The target is N-acetylglutamate synthase.

Target sequence: MNYNNKKFKPVQNSENGETTEETIFEYKQIDNILTSEYKGGQIIKGHLIGLVDENGNIEMRYHQVNEKGQLMTGICYSKPEILENEKIRLHERWEWTSGDMSSGNSILEEL

Starting antibody Fv: VH: QVQLQQSGPRLVRPSQTLSLTCAISGDSVTNKEYAWSWIRQSPSRGLEWLGRTYYYGDFWNDYAVSVKSRITVNPDTSRNQFTLQLNSVTPEDTALYYCAREPATSPKNKEYKVYWGQGTLVTVSS VL: QSALTQPASVSGSPGQSITISCTGTSSDVRLIKRLSWYQQHPDKAPKVLLYEATKRASGVSSRFSGSKSGNTASLTISGLQAEDQADYHCSSLINIRITVFGGGTKLTVL

Predicted complex (target, then binder):
Amino acid sequence: MNYNNKKFKPVQNSENGETTEETIFEYKQIDNILTSEYKGGQIIKGHLIGLVDENGNIEMRYHQVNEKGQLMTGICYSKPEILENEKIRLHERWEWTSGDMSSGNSILEEL
Amino acid sequence: QVQLQQSGPRLVRPSQTLSLTCAISGDSVTNKEYAWSWIRQSPSRGLEWLGRTYYYGDFWNDYAVSVKSRITVNPDTSRNQFTLQLNSVTPEDTALYYCAREPATSPKNKEYKVYWGQGTLVTVSS
Amino acid sequence: QSALTQPASVSGSPGQSITISCTGTSSDVRLIKRLSWYQQHPDKAPKVLLYEATKRASGVSSRFSGSKSGNTASLTISGLQAEDQADYHCSSLINIRITVFGGGTKLTVL
Repeated sequence: MNYNNKKFKPVQNSENGETTEETIFEYKQIDNILTSEYKGGQIIKGHLIGLVDENGNIEMRYHQVNEKGQLMTGICYSKPEILENEKIRLHERWEWTSGDMSSGNSILEEL
Repeated sequence: QVQLQQSGPRLVRPSQTLSLTCAISGDSVTNKEYAWSWIRQSPSRGLEWLGRTYYYGDFWNDYAVSVKSRITVNPDTSRNQFTLQLNSVTPEDTALYYCAREPATSPKNKEYKVYWGQGTLVTVSS
Repeated sequence: QSALTQPASVSGSPGQSITISCTGTSSDVRLIKRLSWYQQHPDKAPKVLLYEATKRASGVSSRFSGSKSGNTASLTISGLQAEDQADYHCSSLINIRITVFGGGTKLTVL
């Protein structure tokens, strides 16, 4: 699976997350290395880097500055579902590695 | 009230597949606030978590490294249950097996409690 | 090799306080922050006492308290009673995926 130049938006996230439908992720991918810069929702600026496996699963590290000026970091695991229209839905579980160290889930859908 | 009722064989031959079922009443296997685990206990290894399934938009599965190549935990939404399959068993898989419901993520306003099945002692021998 | 280490046994007299330790084998402090404690009487399933190292589960007596320091979590039982004689297990998560248990501690009340 190759995510290069694909865009995604969150459609669901746990209460302790910082993304909203306004947060757009445009992925760039070279070989199995994936990156994205993003903003929107509570996020002023964010960046992630990840590794894509042969099944399209993604292990990511992210860091972002939120609207309260706090530097937040975390880990995210993402797995793809191919929808009937051939667009991708990403099922995610994530964990803050800063702040209260809480965890949650999210769902992203390809634009 | 939440109850977990276990069923399955108590004697399994080496090299066969151990299969156990945990039936859920008072909650749903798709309740995204909880995860559904299999845990076993033996005198030599104590408590050993084997794996879990939980639902958030789709099911997630996690397995202990020691059994990852042999284990499957399957949710069944139509019967509101989840099963353990452990392939290629040996006598070292002899243990008391529990299913459990535990909080899936950091709870906000919910009481923290873990519910356990009644336990099933499974013997693996010739 | 378990990621969590507990003493095999501890003992105390009625009325005393005792402490059971659980130490992580890695430097990942999240292992201690997510740590749970369970009590298990003979022939019964474990019962959760504490979660997130220091928070009491529903219906658990205030005689059970938790603390953490560095890479070690501690369960303290104050005012020991005969019914506190049981096995005690710590448990946590490695990365948000894998649950681990310590080896367990047998508490004897003399």

Every structure and binding outcome here is predicted by computation, and none has been measured.

## Mutant 1: H:D58I

H:Asp58, in CDR-H2, rests against the target's His91. (H: and L: mark the antibody's heavy and light chains, each numbered sequentially; target residues have no prefix.) Isoleucine is strongly favored by the calculation, and this mutant becomes the template for further mutations. The His91 contact persists, H:Lys32 gains a hydrogen bond to Gln12, and H:Phe59 loses its backbone bond to Lys79. A nonpolar side chain probably costs less to bury here than a carboxylate.

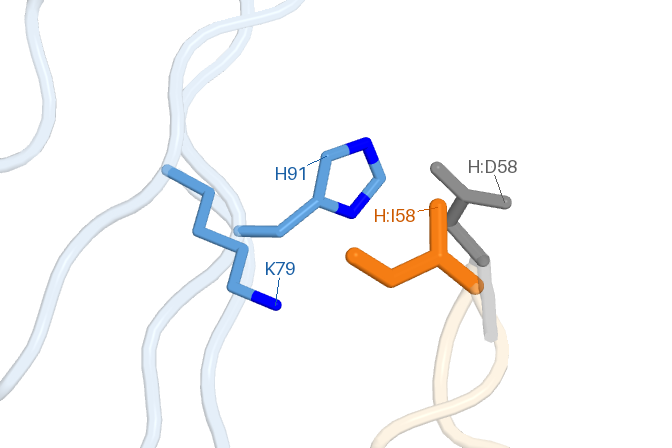
H:D58I near Lys79 and His91, with the old side chain gray, the new one orange and target residues blue. In every panel, a dashed line is a polar contact in that particular model; the text counts only contacts that most of the models share.

## Mutant 2: H:I58D and L:R97N

H:Ile58 touches His91, while L:Arg97, in CDR-L3, lies against the similarly charged Arg93. The modelled interface deteriorates, so the template stays. L:Asn97 still meets Arg93, but H:Asp58 only grazes His91. Any relief of repulsion seems insufficient to repay the loss of isoleucine.

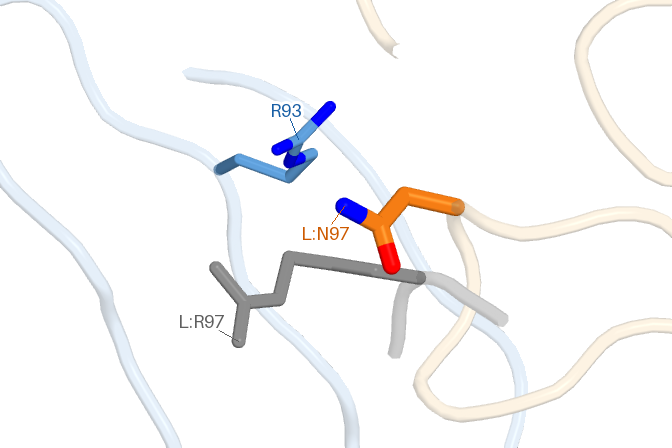
L:R97N beside Arg93.

## Mutant 3: L:R97W

L:Arg97, next to Arg93, now changes alone. The calculation is indifferent, and arginine is kept. Tryptophan contacts Tyr77, Arg93 and Trp94, suggesting that another large side chain can serve without a charge.

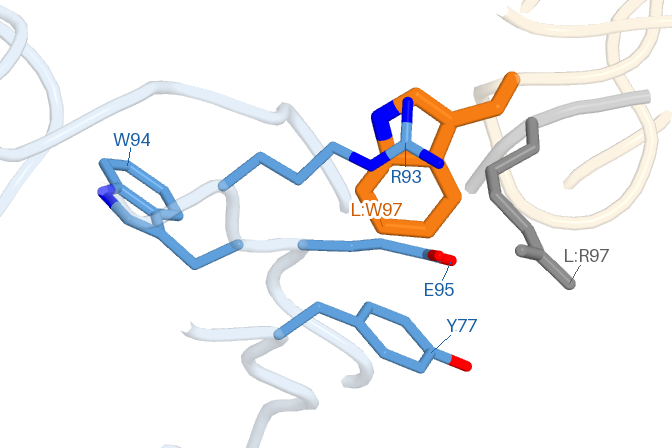
L:R97W with Tyr77, Arg93, Trp94 and Glu95.

## Mutant 4: H:G57F

H:Gly57, in CDR-H2, makes only faint contact with His91 and Ile107. Phenylalanine is predicted to be damaging and is dropped. Its ring reaches Ile107, but the bond from H:Lys32 to Gln12 disappears. The loop may need glycine's backbone freedom.

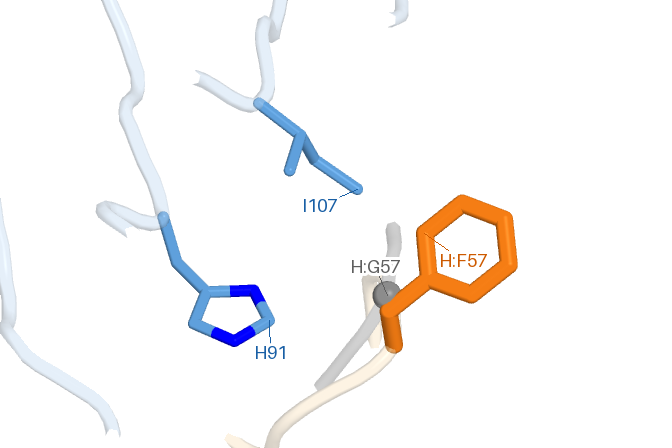
H:G57F near His91 and Ile107.

## Mutant 5: H:T105I

H:Thr105, in CDR-H3, brushes Ser103 and Gly104. Isoleucine is predicted to be tolerated, leaving the template as it is. It sits more fully against Ser103, and H:Lys108 reaches Glu15, with no apparent benefit.

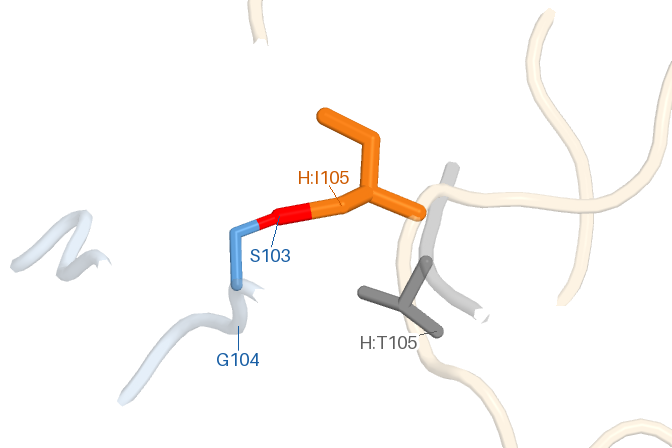
H:T105I beside Ser103 and Gly104.

## Mutant 6: H:Y54L and L:N95T

H:Tyr54, in CDR-H2, touches and hydrogen-bonds to Asn105; L:Asn95, in CDR-L3, scarcely reaches Glu95. The modelled interface improves, and both mutations enter the template. H:Leu54 lies against Arg93, and L:Thr95 hydrogen-bonds to Tyr77. H:Ile58 adds Lys79 and H:Trp60 adds Tyr77 and Ser78, while contacts with Gln12 and Ser106 are lost. The antibody may settle closer to the Tyr77 strand, though neither mutation can be credited alone.

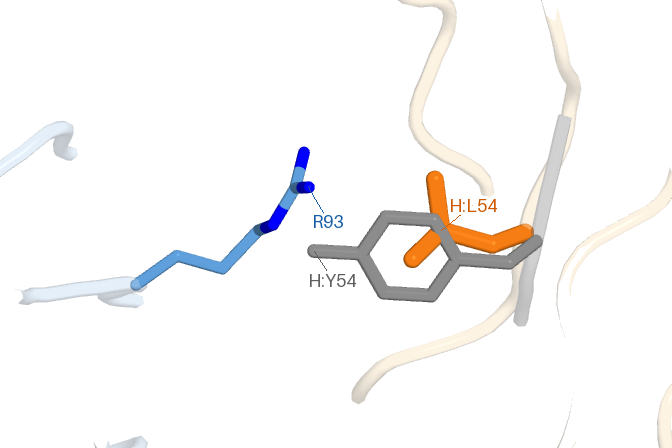
H:Y54L beside Arg93, with the old binder laid onto the new pose.

## Mutant 7: H:I58D and L:R97D

H:Ile58 contacts Lys79 and His91, and L:Arg97 touches Tyr77 near Arg93. The calculation strongly disfavors the pair, which is discarded. No reliable binding arrangement emerges, so new contacts cannot be read. Nearby positive charges are apparently no guarantee that acidic residues will fit.

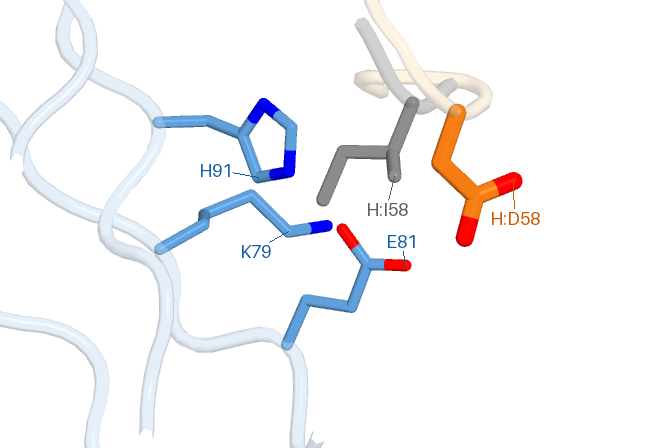
H:I58D with Lys79, Glu81 and His91, the mutant laid onto the earlier design's pose.

## Mutant 8: H:Y56Q and H:W60E

In CDR-H2, H:Tyr56 meets Arg93 and Asn105, while H:Trp60 spans Tyr77 to Lys79 and His91 to Arg93. Replacing both is predicted to be severely damaging, and the template stands. The antibody cannot be placed with confidence. Losing tryptophan's broad cover of two strands is a plausible cause, although the mutations are not separated.

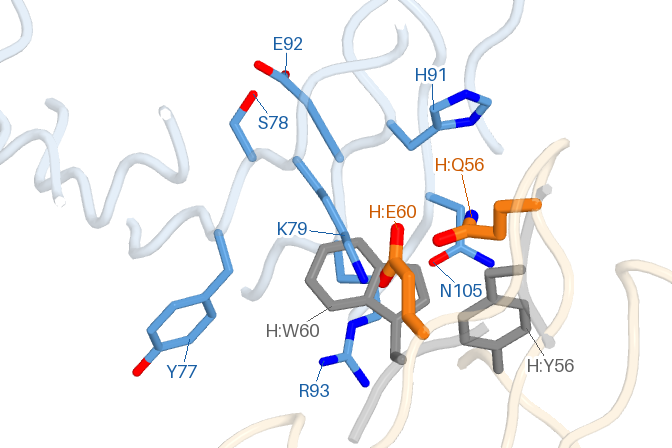
H:W60E and H:Y56Q with Tyr77 to Lys79, His91 to Arg93, and Asn105.

## Mutant 9: H:L54F

H:Leu54 rests on Arg93. Phenylalanine is disfavored by the calculation, so leucine remains. The ring also meets Arg93, and H:Tyr56 gains Gln12, Ser106 and Ile107, but H:Trp60 leaves Tyr77 and Ser78. This resembles the arrangement with H:Tyr54, suggesting that an aromatic ring here keeps tryptophan from seating fully.

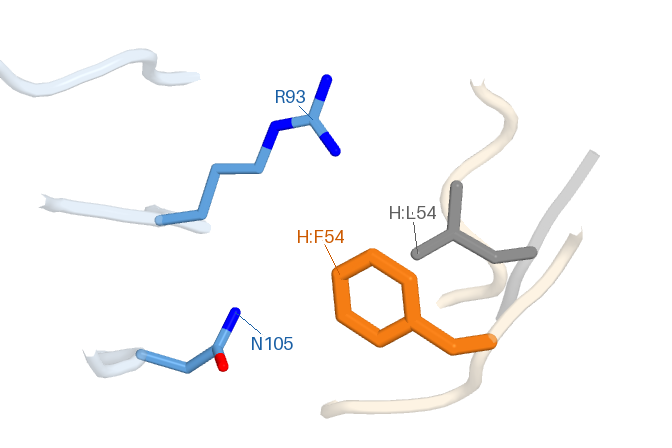
H:L54F near Arg93 and Asn105.

## Mutant 10: L:K33Y and L:R97Q

L:Lys33, in CDR-L1, hydrogen-bonds to the Asp100 backbone; L:Arg97 lies on Tyr77 near Arg93. With both replaced, the modelled interface deteriorates, and neither mutation is kept. L:Tyr33 contacts Met101 and L:Gln97 retains Tyr77, but L:Val29 leaves Met101. The lost hydrogen bonds, to Asp100 and from L:Thr95 to Tyr77, may contribute.

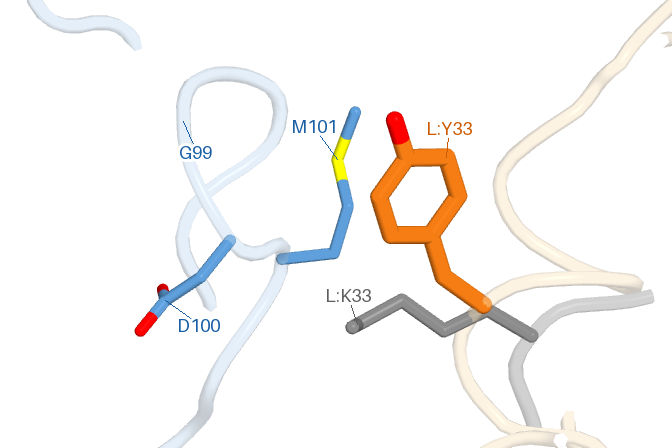
L:K33Y with Gly99, Asp100 and Met101.

## Mutant 11: H:Y56T

H:Tyr56 leans on Arg93 and Asn105. Threonine is predicted to be advantageous and joins the template. It hydrogen-bonds to His91, while H:Ile58 gains Glu81 and H:Thr105 gains Gly104. The short polar side chain may allow a closer fit, outweighing lost hydrogen bonds to Asp100 and Tyr77 and the approach of H:Arg52 to the positive Arg93.

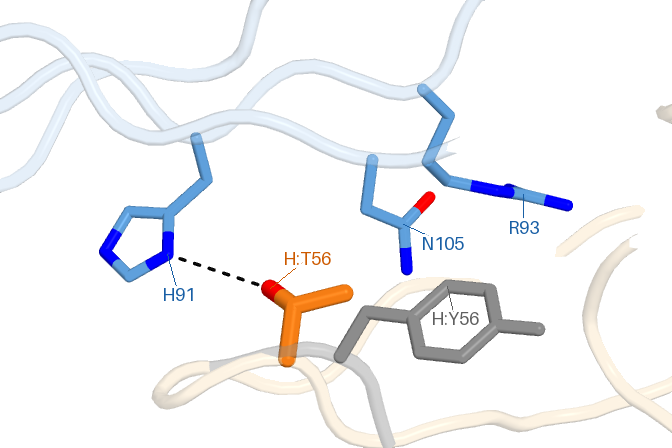
H:Y56T with His91, Arg93 and Asn105.

## Mutant 12: H:T105Q

H:Thr105 now sits against Ser103 and Gly104. Glutamine is neither favored nor disfavored by the calculation and is not adopted. It only skims Asn105, and H:Ser106 loses its Ser102 contact and hydrogen bonds to Ser103. This edge of the interface seems to contribute little.

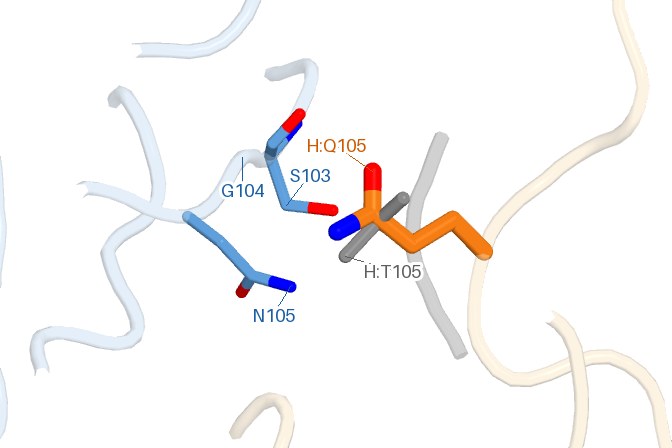
H:T105Q near Ser103, Gly104 and Asn105.

## Mutant 13: L:T95S

In this template, L:Thr95 has only marginal contact with Tyr77 and Glu95. The modelled interface holds steady with serine, so threonine stays. Serine is equally peripheral, though L:Ile96 gains a backbone hydrogen bond to Arg93. The methyl group appears dispensable.

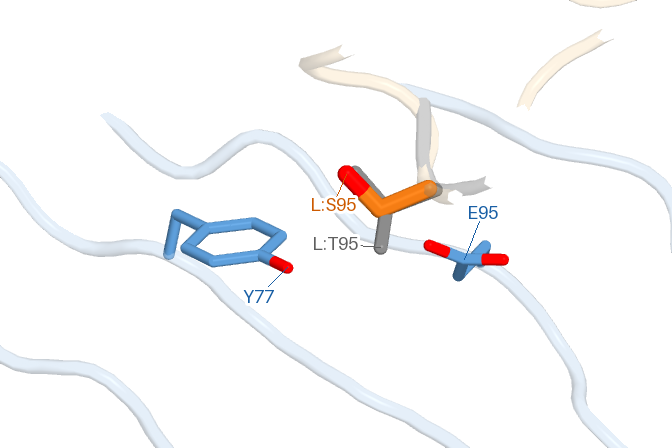
L:T95S near Tyr77 and Glu95.

## Mutant 14: H:L54F and L:R97A

H:Leu54 touches Arg93, and L:Arg97 touches Tyr77 close by. The modelled interface deteriorates sharply, and the pair is rejected. H:Phe54 keeps the Arg93 contact, while L:Ala97 loses Tyr77 and hardly reaches Arg93. H:L54F alone costs less on the earlier template, so alanine probably adds to the damage.

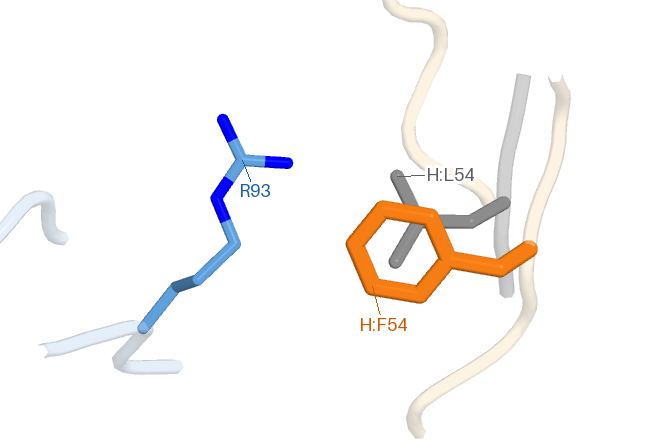
H:L54F beside Arg93.

## Mutant 15: H:W60E and L:R30L

H:Trp60 covers Tyr77 to Lys79, His91 and Arg93. L:Arg30, in CDR-L1, forms a salt bridge with Glu95 and touches Thr97 and Met101. This mutant is heavily disfavored by the calculation and set aside. Its placement on the target is uncertain, as with the other mutant carrying H:W60E. That implicates tryptophan, but the salt bridge may matter too.

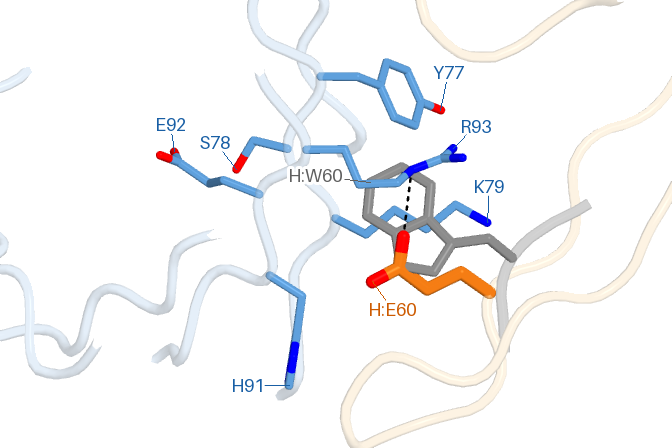
H:W60E with Tyr77 to Lys79 and His91 to Arg93.

## Mutant 16: H:T56Y and L:R97A

H:Thr56 hydrogen-bonds to His91, and L:Arg97 rests on Tyr77. The combination is predicted to be very damaging, and the template is retained. H:Tyr56 returns to Arg93 and Asn105, while L:Ala97 only grazes Tyr77 and Arg93. The loss exceeds the earlier gain from H:Y56T, again suggesting that alanine is too small.

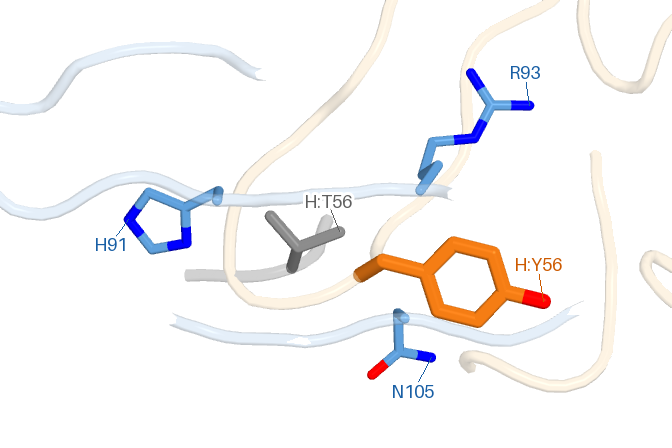
H:T56Y with His91, Arg93 and Asn105.

## Mutant 17: L:T95V

L:Thr95 lies just within reach of Tyr77 and Glu95. Valine is predicted to be tolerated, without an advantage that would carry it forward. It lightly touches those residues and Ile75, so the hydroxyl also seems unnecessary.

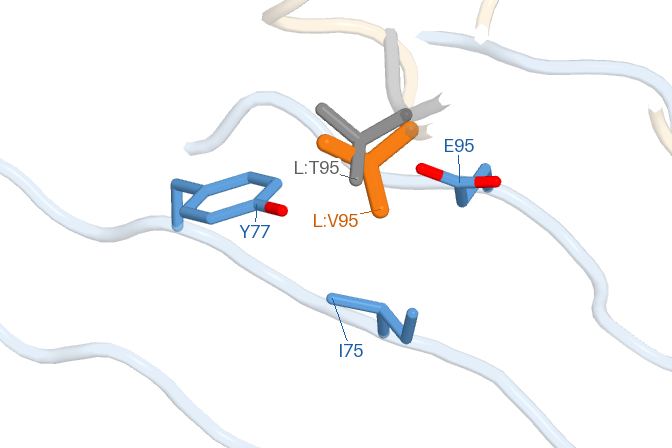
L:T95V near Ile75, Tyr77 and Glu95.

## What the target asks of a binder

The best design is mutant 11, carrying H:Y54L, H:Y56T, H:D58I and L:N95T. The calculation strongly favors it over the start and models its interface with confidence.

Final sequence: VH: QVQLQQSGPRLVRPSQTLSLTCAISGDSVTNKEYAWSWIRQSPSRGLEWLGRTLYTGIFWNDYAVSVKSRITVNPDTSRNQFTLQLNSVTPEDTALYYCAREPATSPKNKEYKVYWGQGTLVTVSS VL: QSALTQPASVSGSPGQSITISCTGTSSDVRLIKRLSWYQQHPDKAPKVLLYEATKRASGVSSRFSGSKSGNTASLTISGLQAEDQADYHCSSLITIRITVFGGGTKLTVL

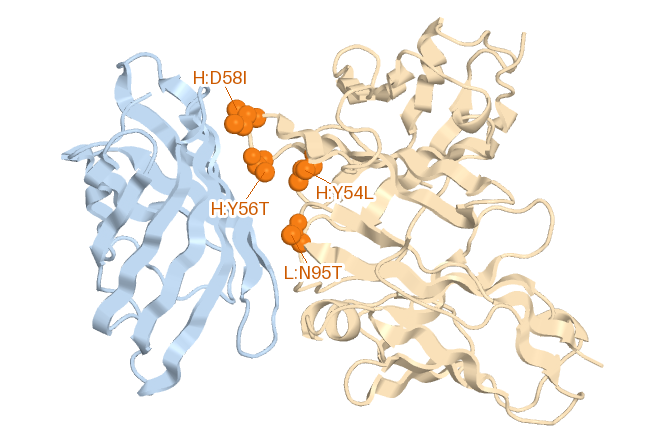
The final complex, with the target pale blue, the binder pale orange and side chains that differ from the start as orange spheres.

The predictions favor a CDR-H2 that fits closely across the strands bearing Tyr77 and His91. They prefer nonpolar isoleucine at H:58, the clearest single gain, along with leucine at H:54, small polar threonine at H:56 and glycine at H:57. The broad ring of H:Trp60 appears central, although it is only changed alongside other residues.

In the light chain, they favor a large side chain at L:97, either arginine or tryptophan. The favored model also pairs Glu95 with L:Arg30 and L:Arg34, pairs Arg93 with H:Asp62, and sets L:Ile96 against Tyr77 and Trp94, though none of these is tested alone. H:105 and L:95 are more permissive.

The predictions argue against aromatic rings at H:54, H:56 and H:57, aspartate at H:58 and, less directly, glutamate at H:60 and alanine at L:97.